The target is dynein light chain Tctex-type 1, from Saprolegniaceae: MEIEPVYFFKTIQADAKRVVLETLEHALRDQVYHPVDAQKWTQSLPAACLQRLQTLADGAAGFKFVVHLALLQKKNGGVHTSSACAWNADTDGQVVVRYETPTLVAIATVYALSLA

The starting design is an 86-residue minibinder: GNYVDLAVVYQDENGEIKSHYSPLELDENPIVHEIAEPFPGKPFLFKFRASAGSNYLEQSPAEEISPEEAEELLREMEEEMRRLNQ

Backbone model:
Amino acid sequence: MEIEPVYFFKTIQADAKRVVLETLEHALRDQVYHPVDAQKWTQSLPAACLQRLQTLADGAAGFKFVVHLALLQKKNGGVHTSSACAWNADTDGQVVVRYETPTLVAIATVYALSLA
Amino acid sequence: GNYVDLAVVYQDENGEIKSHYSPLELDENPIVHEIAEPFPGKPFLFKFRASAGSNYLEQSPAEEISPEEAEELLREMEEEMRRLNQ
Repeated sequence: MEIEPVYFFKTIQADAKRVVLETLEHALRDQVYHPVDAQKWTQSLPAACLQRLQTLADGAAGFKFVVHLALLQKKNGGVHTSSACAWNADTDGQVVVRYETPTLVAIATVYALSLA
Repeated sequence: GNYVDLAVVYQDENGEIKSHYSPLELDENPIVHEIAEPFPGKPFLFKFRASAGSNYLEQSPAEEISPEEAEELLREMEEEMRRLNQ
């Protein structure tokens, strides 16, 4: 009898956070908020994050990822974010990555669902 | 007004990349993104909420929805879609 592998997001969580942060930092470091650039970044960066997440050990074979990005100018009020997930708390999980410059905030959230 | 640029990207059940971009104006009403997809043995339901507020940034931890609750929510969404398509 074969035992099928079970994939736990906790085992890759630190690497997932690192690759997402690196992706955001590479694109946004030293950048000033402009609406046209924010539109372009918001459309491109989540896909870039997803591609890198799939290259992690057991990433594509073990998980489905959802990458959500919120990008906003630092000026007025703020935002409260929350989420609700149907998942298995033992194998699945999320990581939140925040990157800021003096003029903008980017909040990327990765949701990982184990394919076991 | 005040805008947030939002996007979500994921692979669906068939391996296709889905992408949604929404430049949304922040006001008193929460903005909700929902994704409901079947994955092996589990429906995935994601909700993101954002609204204007006095604090520039707060994030609550993700809440777990039981598999039974998630299936009920998906059934309710399917029923609503049928009503809208009539």

The binder pairs backbone to backbone with two target strands, around Val67 to Leu71 and Val79 to Ser83, while its side chains cover the sheet and a neighboring helix. Read every effect on binding here as a prediction, drawn from structures that are themselves computed. Spelled-out residues are the binder's, and three-letter names are the target's.

The first mutant changes tyrosine 21 to asparagine, phenylalanine 48 to leucine and leucine 57 to aspartate. The originals touch the target helix, His68 and Thr81, and Arg98 and Ile107, respectively. It is expected to be a weaker binder. Leucine 48 keeps only His68 and the other two hardly reach the target, so lost packing is the likely cost.

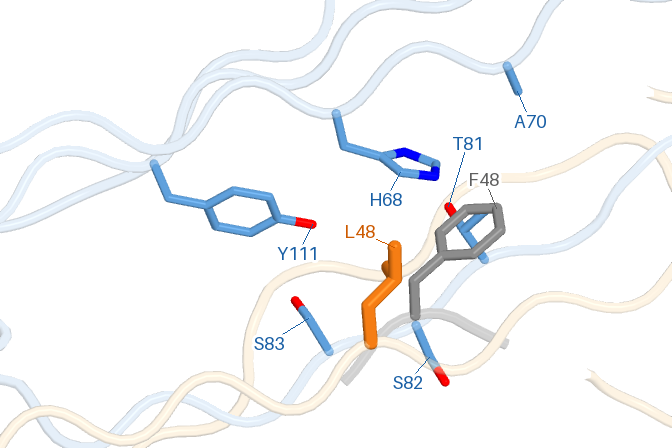
Phenylalanine 48 to leucine near His68 and Thr81, with the old side chain gray, the new orange and target residues blue. Only one of the repeated predictions is pictured each time, with dashes for its possible hydrogen bonds; a bond that most other predictions lack is treated as absent in the text.

Next come glutamine 11 to glutamate, phenylalanine 39 to lysine and proline 43 to tyrosine. The glutamine hydrogen-bonds to Gln54, the phenylalanine rests against Lys64 and Leu113, and the proline grazes Ala86. A much weaker binder is expected. No reliable pose emerges, though putting a lysine beside Lys64 may trade packing for repulsion.

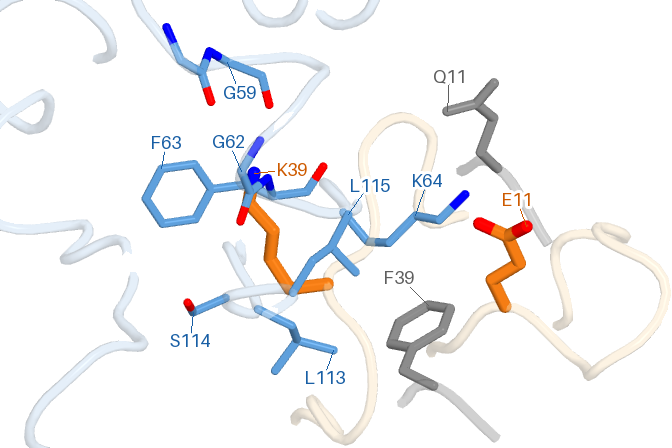
Glutamine 11 to glutamate and phenylalanine 39 to lysine, overlaid on the earlier pose near Lys64 and Leu113.

Phenylalanine 44 to valine alters a strand residue lying against Val66, Tyr111 and Leu113. With it come tyrosine 21 to phenylalanine, by the helix, and serine 51 to asparagine, near His80. This mutant is expected to bind far more weakly. Valine reaches only Leu113, probably leaving a hydrophobic patch underfilled, and position 21 keeps only Gln43.

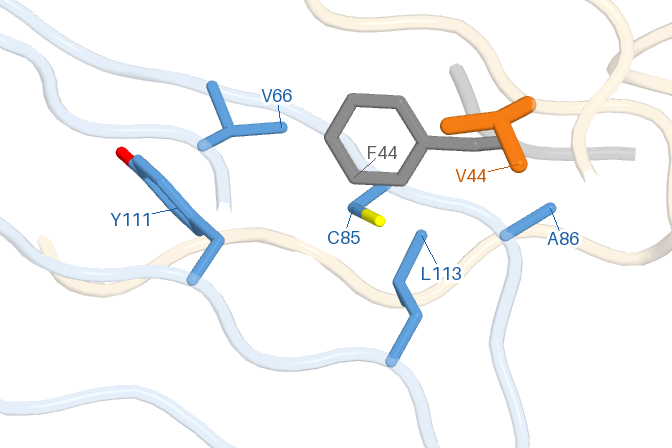
Phenylalanine 44 to valine, with Val66, Tyr111 and Leu113.

Phenylalanine 44 to leucine revisits that patch, alongside lysine 47 to tryptophan, near Ser82, and glutamate 58 to valine, against His80. The expectation is a much weaker binder. It cannot be placed with confidence, so the cause is uncertain, though losing the ring at 44 is again a suspect.

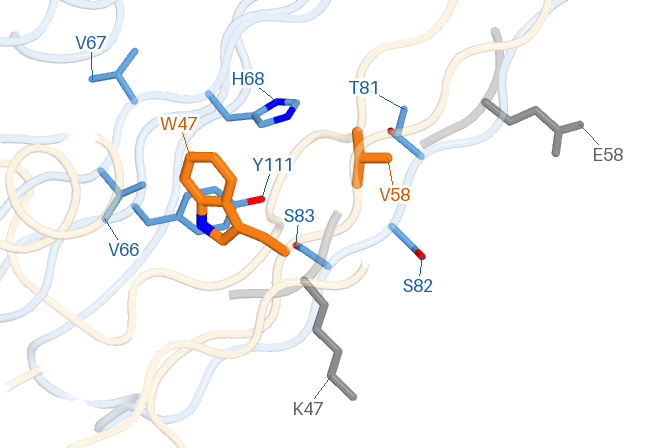
Glutamate 58 to valine and lysine 47 to tryptophan, overlaid on the earlier pose near Thr81 and Ser82.

Another mutant combines tyrosine 3 to phenylalanine, near Leu72, alanine 7 to glutamine, on Thr42, and lysine 42 to asparagine, at a salt bridge with Asp92. It is expected to be a weaker binder. Positions 3 and 7 gain contacts, but 42 lets go. Valine 9 and tyrosine 21 lose helix contacts, suggesting that glutamine crowds them.

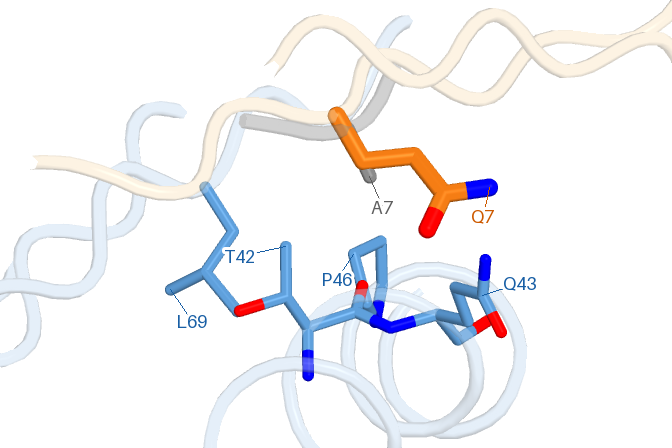
Alanine 7 to glutamine, with Thr42, Gln43 and Pro46.

Phenylalanine 46 to isoleucine replaces a ring touching His68, Ser83 and Tyr111, while serine 51 to glycine and proline 61 to lysine alter marginal contacts. Expected binding is about the same, and the start remains the running best. Isoleucine meets Val66 and Tyr111, and glycine's backbone bonds to His80, perhaps offsetting hydrogen bonds lost elsewhere.

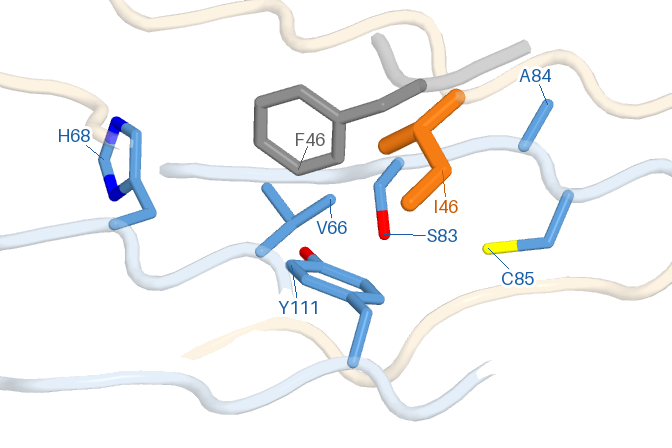
Phenylalanine 46 to isoleucine, with Val66, His68 and Tyr111.

Now take proline 23 to threonine, glutamine 59 to leucine and alanine 62 to proline. The first has no lasting contact, the second touches Val96 and the third Trp87. The mutant is expected to be a stronger binder and becomes the running best. Threonine hydrogen-bonds to Gln39, leucine adds Thr81, and proline adds Gln94 and Tyr111. Fuller packing and a stiffer loop may both help, despite the loss of the Asp92 salt bridge.

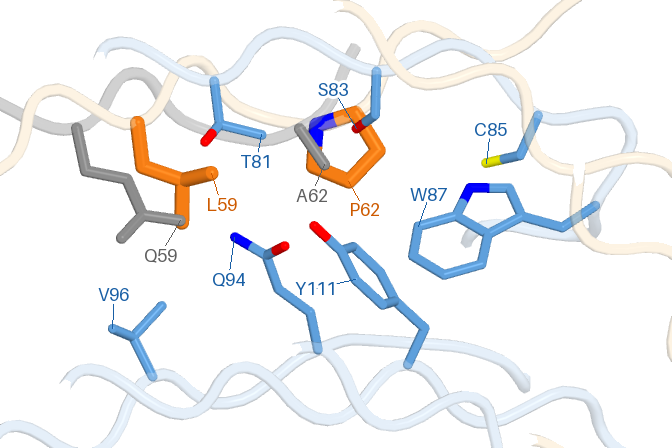
Glutamine 59 to leucine and alanine 62 to proline, with Thr81, Trp87 and Val96.

On that background come aspartate 5 to asparagine, glutamate 34 to glutamine and leucine 57 to isoleucine. The aspartate lies against the helix and pairs with Leu71, the glutamate has no steady partner, and the leucine touches Ile107. A stronger binder is expected, so all three join the running best. Asparagine adds hydrogen bonds to Tyr33 and the Leu71 backbone, glutamine bonds to His68, and isoleucine adds Val79. Amides can donate hydrogen bonds where carboxylates cannot, which may explain part of the gain.

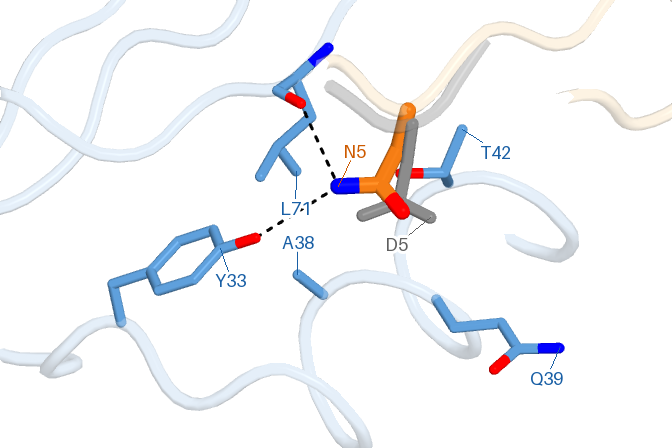
Aspartate 5 to asparagine, with Tyr33 and Leu71.

Leucine 6 to alanine, valine 8 to isoleucine and asparagine 55 to aspartate follow. The leucine covers His68 and Ala70, the valine brushes Val66, and the asparagine holds Lys74 and the Lys75 backbone. Binding is expected to weaken. Isoleucine settles against Val66, apparently too little to repay the contacts surrendered at 6 and 55.

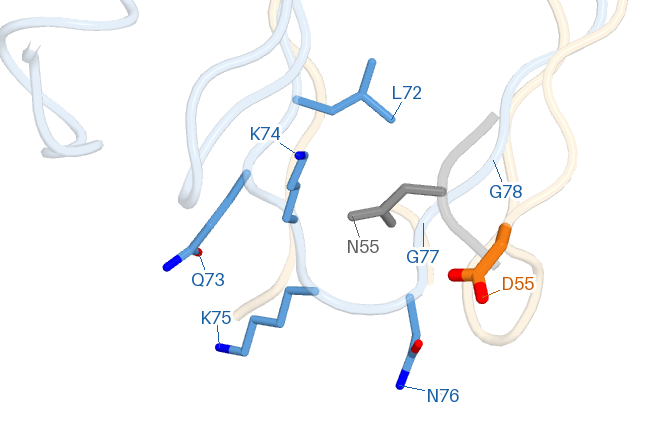
Asparagine 55 to aspartate, with Lys74, Lys75 and Asn76.

Glutamate 13 to glutamine, off the interface, accompanies lysine 47 to arginine and serine 60 to proline, where the backbone pairs with Ser82 and Thr81. The result is expected to be a weaker binder. Arginine pairs with Ala84 instead, and proline loses the Thr81 bond, plausibly because it has no backbone NH.

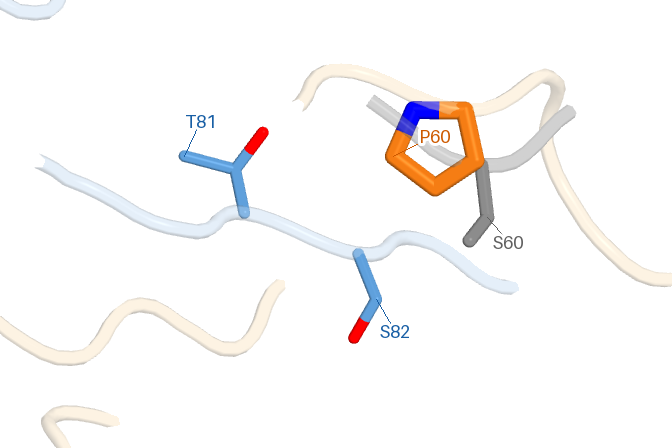
Serine 60 to proline, with Thr81 and Ser82.

The next mutations are asparagine 2 to tyrosine, asparagine 5 to methionine and proline 62 to tryptophan. The asparagines bond to Asn76 and to Tyr33 and Leu71, while the proline touches Trp87 and Gln94. Weaker binding is expected. Both aromatics add packing, but the asparagines' side-chain hydrogen bonds vanish and may matter more.

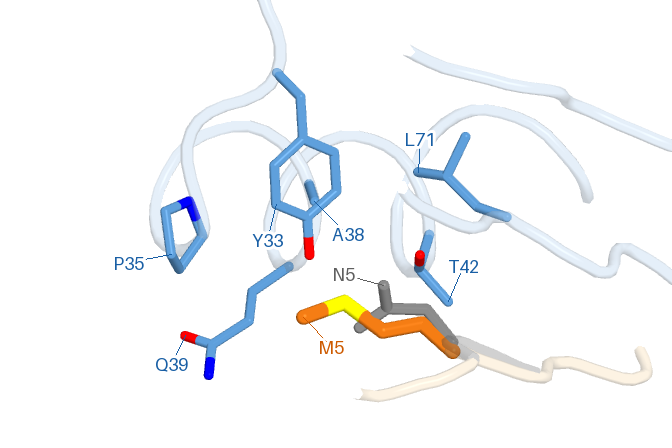
Asparagine 5 to methionine, with Tyr33, Thr42 and Leu71.

Arginine 49 to serine, serine 51 to tyrosine and isoleucine 65 to tyrosine alter residues paired with His80, Gly78 and Cys85. This is expected to be a weaker binder. The pairings survive and both tyrosines add packing, so apart from a lost bond to Asn76, the contacts offer little explanation.

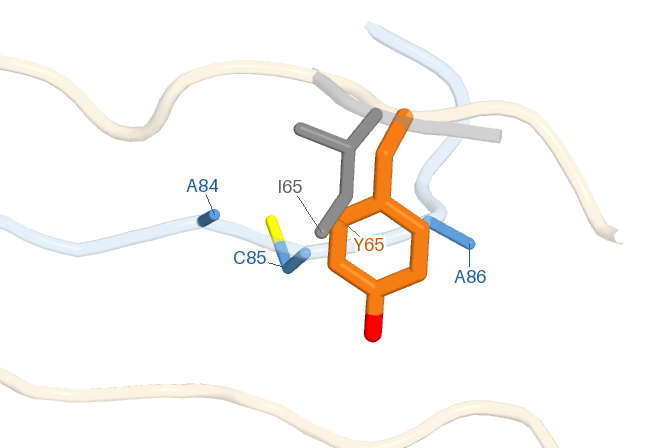
Isoleucine 65 to tyrosine, with Ala84, Cys85 and Ala86.

Valine 8 to serine, leucine 24 to phenylalanine and glutamate 63 to histidine change a light contact near Val66 and firmer ones with Val79 and Ala84. The prediction is a weaker binder. Histidine keeps its backbone pairing but leaves Ala84, and phenylalanine leaves Val79, suggesting a looser fit.

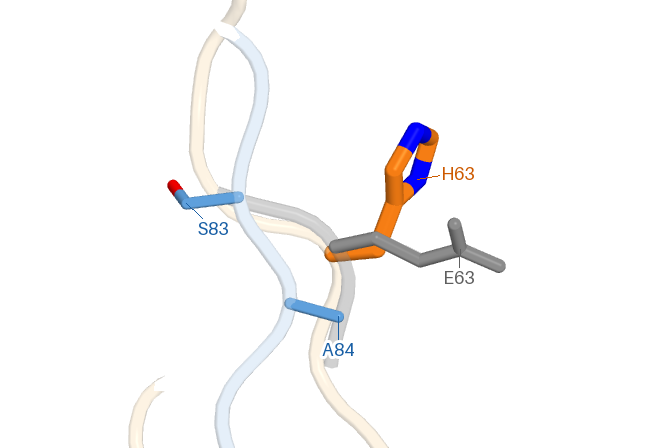
Glutamate 63 to histidine, with Ser83 and Ala84.

Asparagine 2 to serine, tyrosine 56 to valine and isoleucine 65 to methionine involve residues bonded to the backbones of Asn76, Val79 and Cys85. The mutant is expected to bind more weakly. Methionine adds Ala86, but the Asn76 bond goes and the binder's first strand sheds packing, which may outweigh that gain.

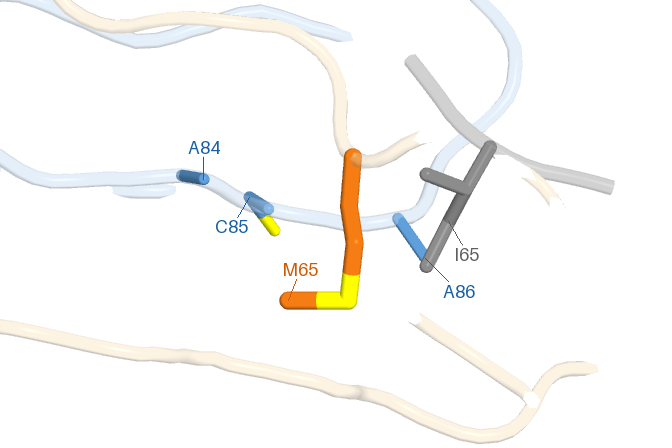
Isoleucine 65 to methionine near Ala84 and Ala86, with the old binder overlaid on the new pose.

Glutamine 34 to arginine and phenylalanine 48 to histidine change two partners of His68, while glutamate 64 to methionine changes one of Trp87. A weaker binder is expected. Methionine keeps Trp87 and histidine gains a bond to Thr81, but histidine loses Val79 and arginine disengages, both plausible costs.

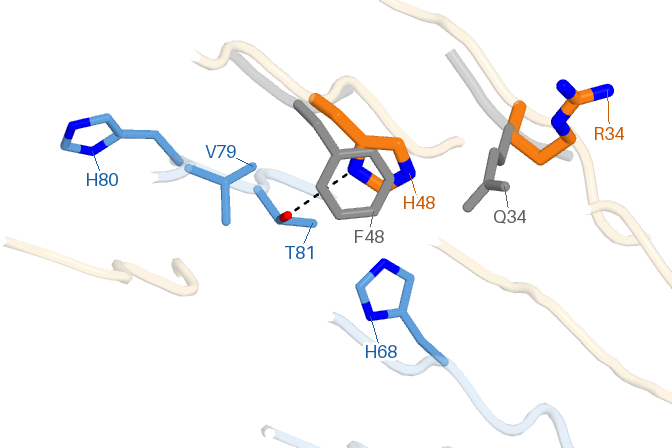
Phenylalanine 48 to histidine and glutamine 34 to arginine, with His68, Val79 and Thr81.

Valine 9 to tyrosine alters a strand residue tucked against Pro46 and Ala47. It comes with lysine 47 to leucine, at Ser82, and glutamate 64 to aspartate, at Trp87. Expected binding falls sharply. There is no dependable pose to inspect, but tyrosine may be too large to fit beside the helix.

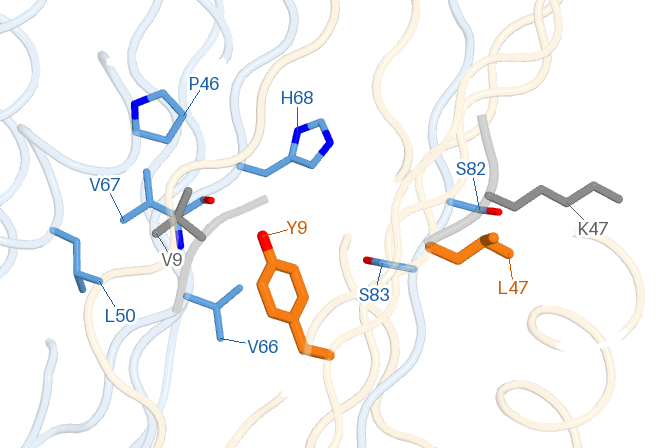
Valine 9 to tyrosine and lysine 47 to leucine, overlaid on the earlier pose near Pro46, Leu50 and Ser82.

Glutamine 34 to alanine, serine 54 to glycine and glutamate 64 to glycine act on residues that bond to His68, skim Gly77 and lean on Trp87. This mutant is expected to be a weaker binder. Glycine 54 gains a backbone bond to Asn76, probably not enough to replace the side-chain contacts at 34 and 64.

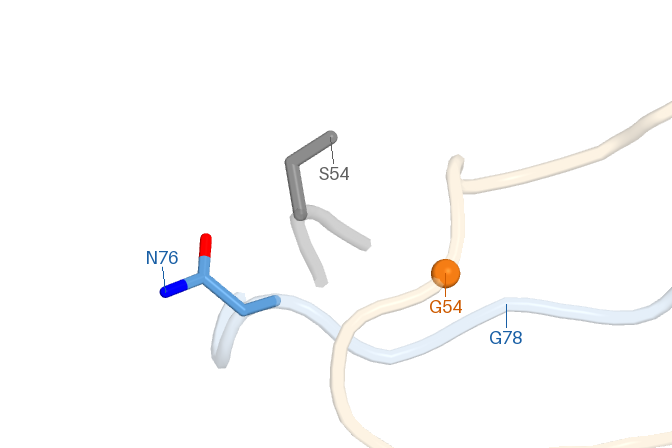
Serine 54 to glycine near Asn76 and Gly78, with the old binder overlaid on the new pose.

Valine 8 to leucine, near Val66, joins asparagine 55 to glycine, at Lys74 and Lys75, and leucine 74 to isoleucine, off the interface. Binding is expected to be weaker. Leucine 8 reaches Val66 and His68, and glycine pairs with Asn76, but losing the asparagine's hold on the target loop may cost more.

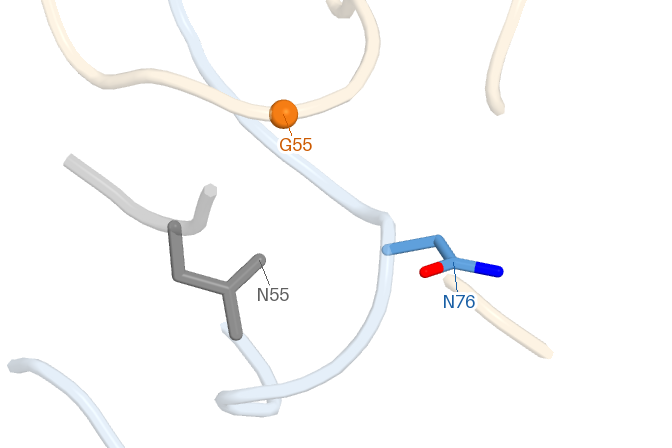
Asparagine 55 to glycine near Asn76, with the old binder overlaid on the new pose.

Leucine 6 to tyrosine, phenylalanine 39 to methionine and glutamate 58 to aspartate alter residues on His68 and Ala70, around Leu113, and on His80. The expectation is a weaker binder. All three keep their contacts and tyrosine gains Val79 as leucine 24 loses it, leaving no clear explanation.

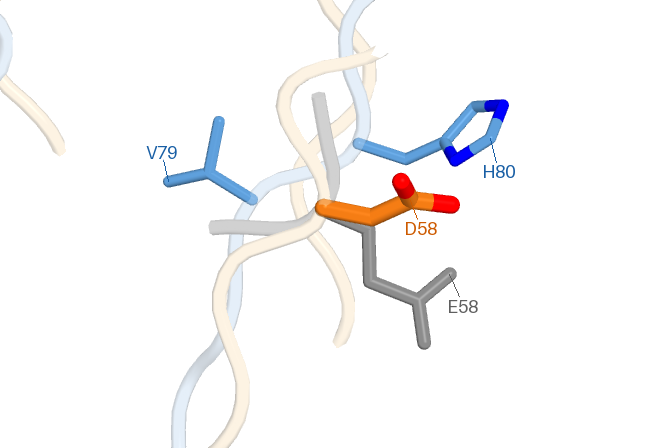
Glutamate 58 to aspartate, with Val79 and His80.

The best design overall carries asparagine 5, threonine 23, glutamine 34, isoleucine 57, leucine 59 and proline 62, and is expected to be a much stronger binder than the start: GNYVNLAVVYQDENGEIKSHYSTLELDENPIVHQIAEPFPGKPFLFKFRASAGSNYIELSPPEEISPEEAEELLREMEEEMRRLNQ

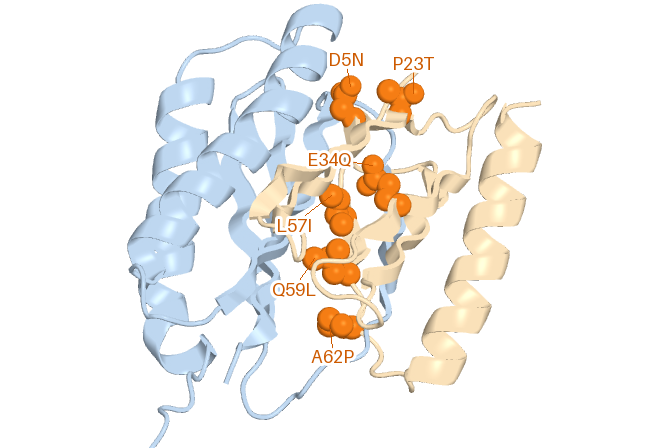
The final complex, with the target pale blue, the binder pale orange and side chains that differ from the start as orange spheres.

For this target, the predictions favor backbone pairing along both strands, backed by hydrophobic cover: phenylalanines 39, 44 and 48 over Leu113, Tyr111 and His68, isoleucine 57 and leucine 59 over Ile107 and Val96, and proline 62 against Trp87. They also favor neutral amides at binder positions 2, 5, 34 and 55, which hydrogen-bond to Asn76, Tyr33, His68 and Lys75.

They discourage bulk at binder positions 7 and 9 beside the helix, charges at 39 and 57, a smaller side chain at 44 and proline at 60. Because the mutations come in groups, each preference is an inference, but added contacts alone are repeatedly not enough when existing packing or hydrogen bonds are lost.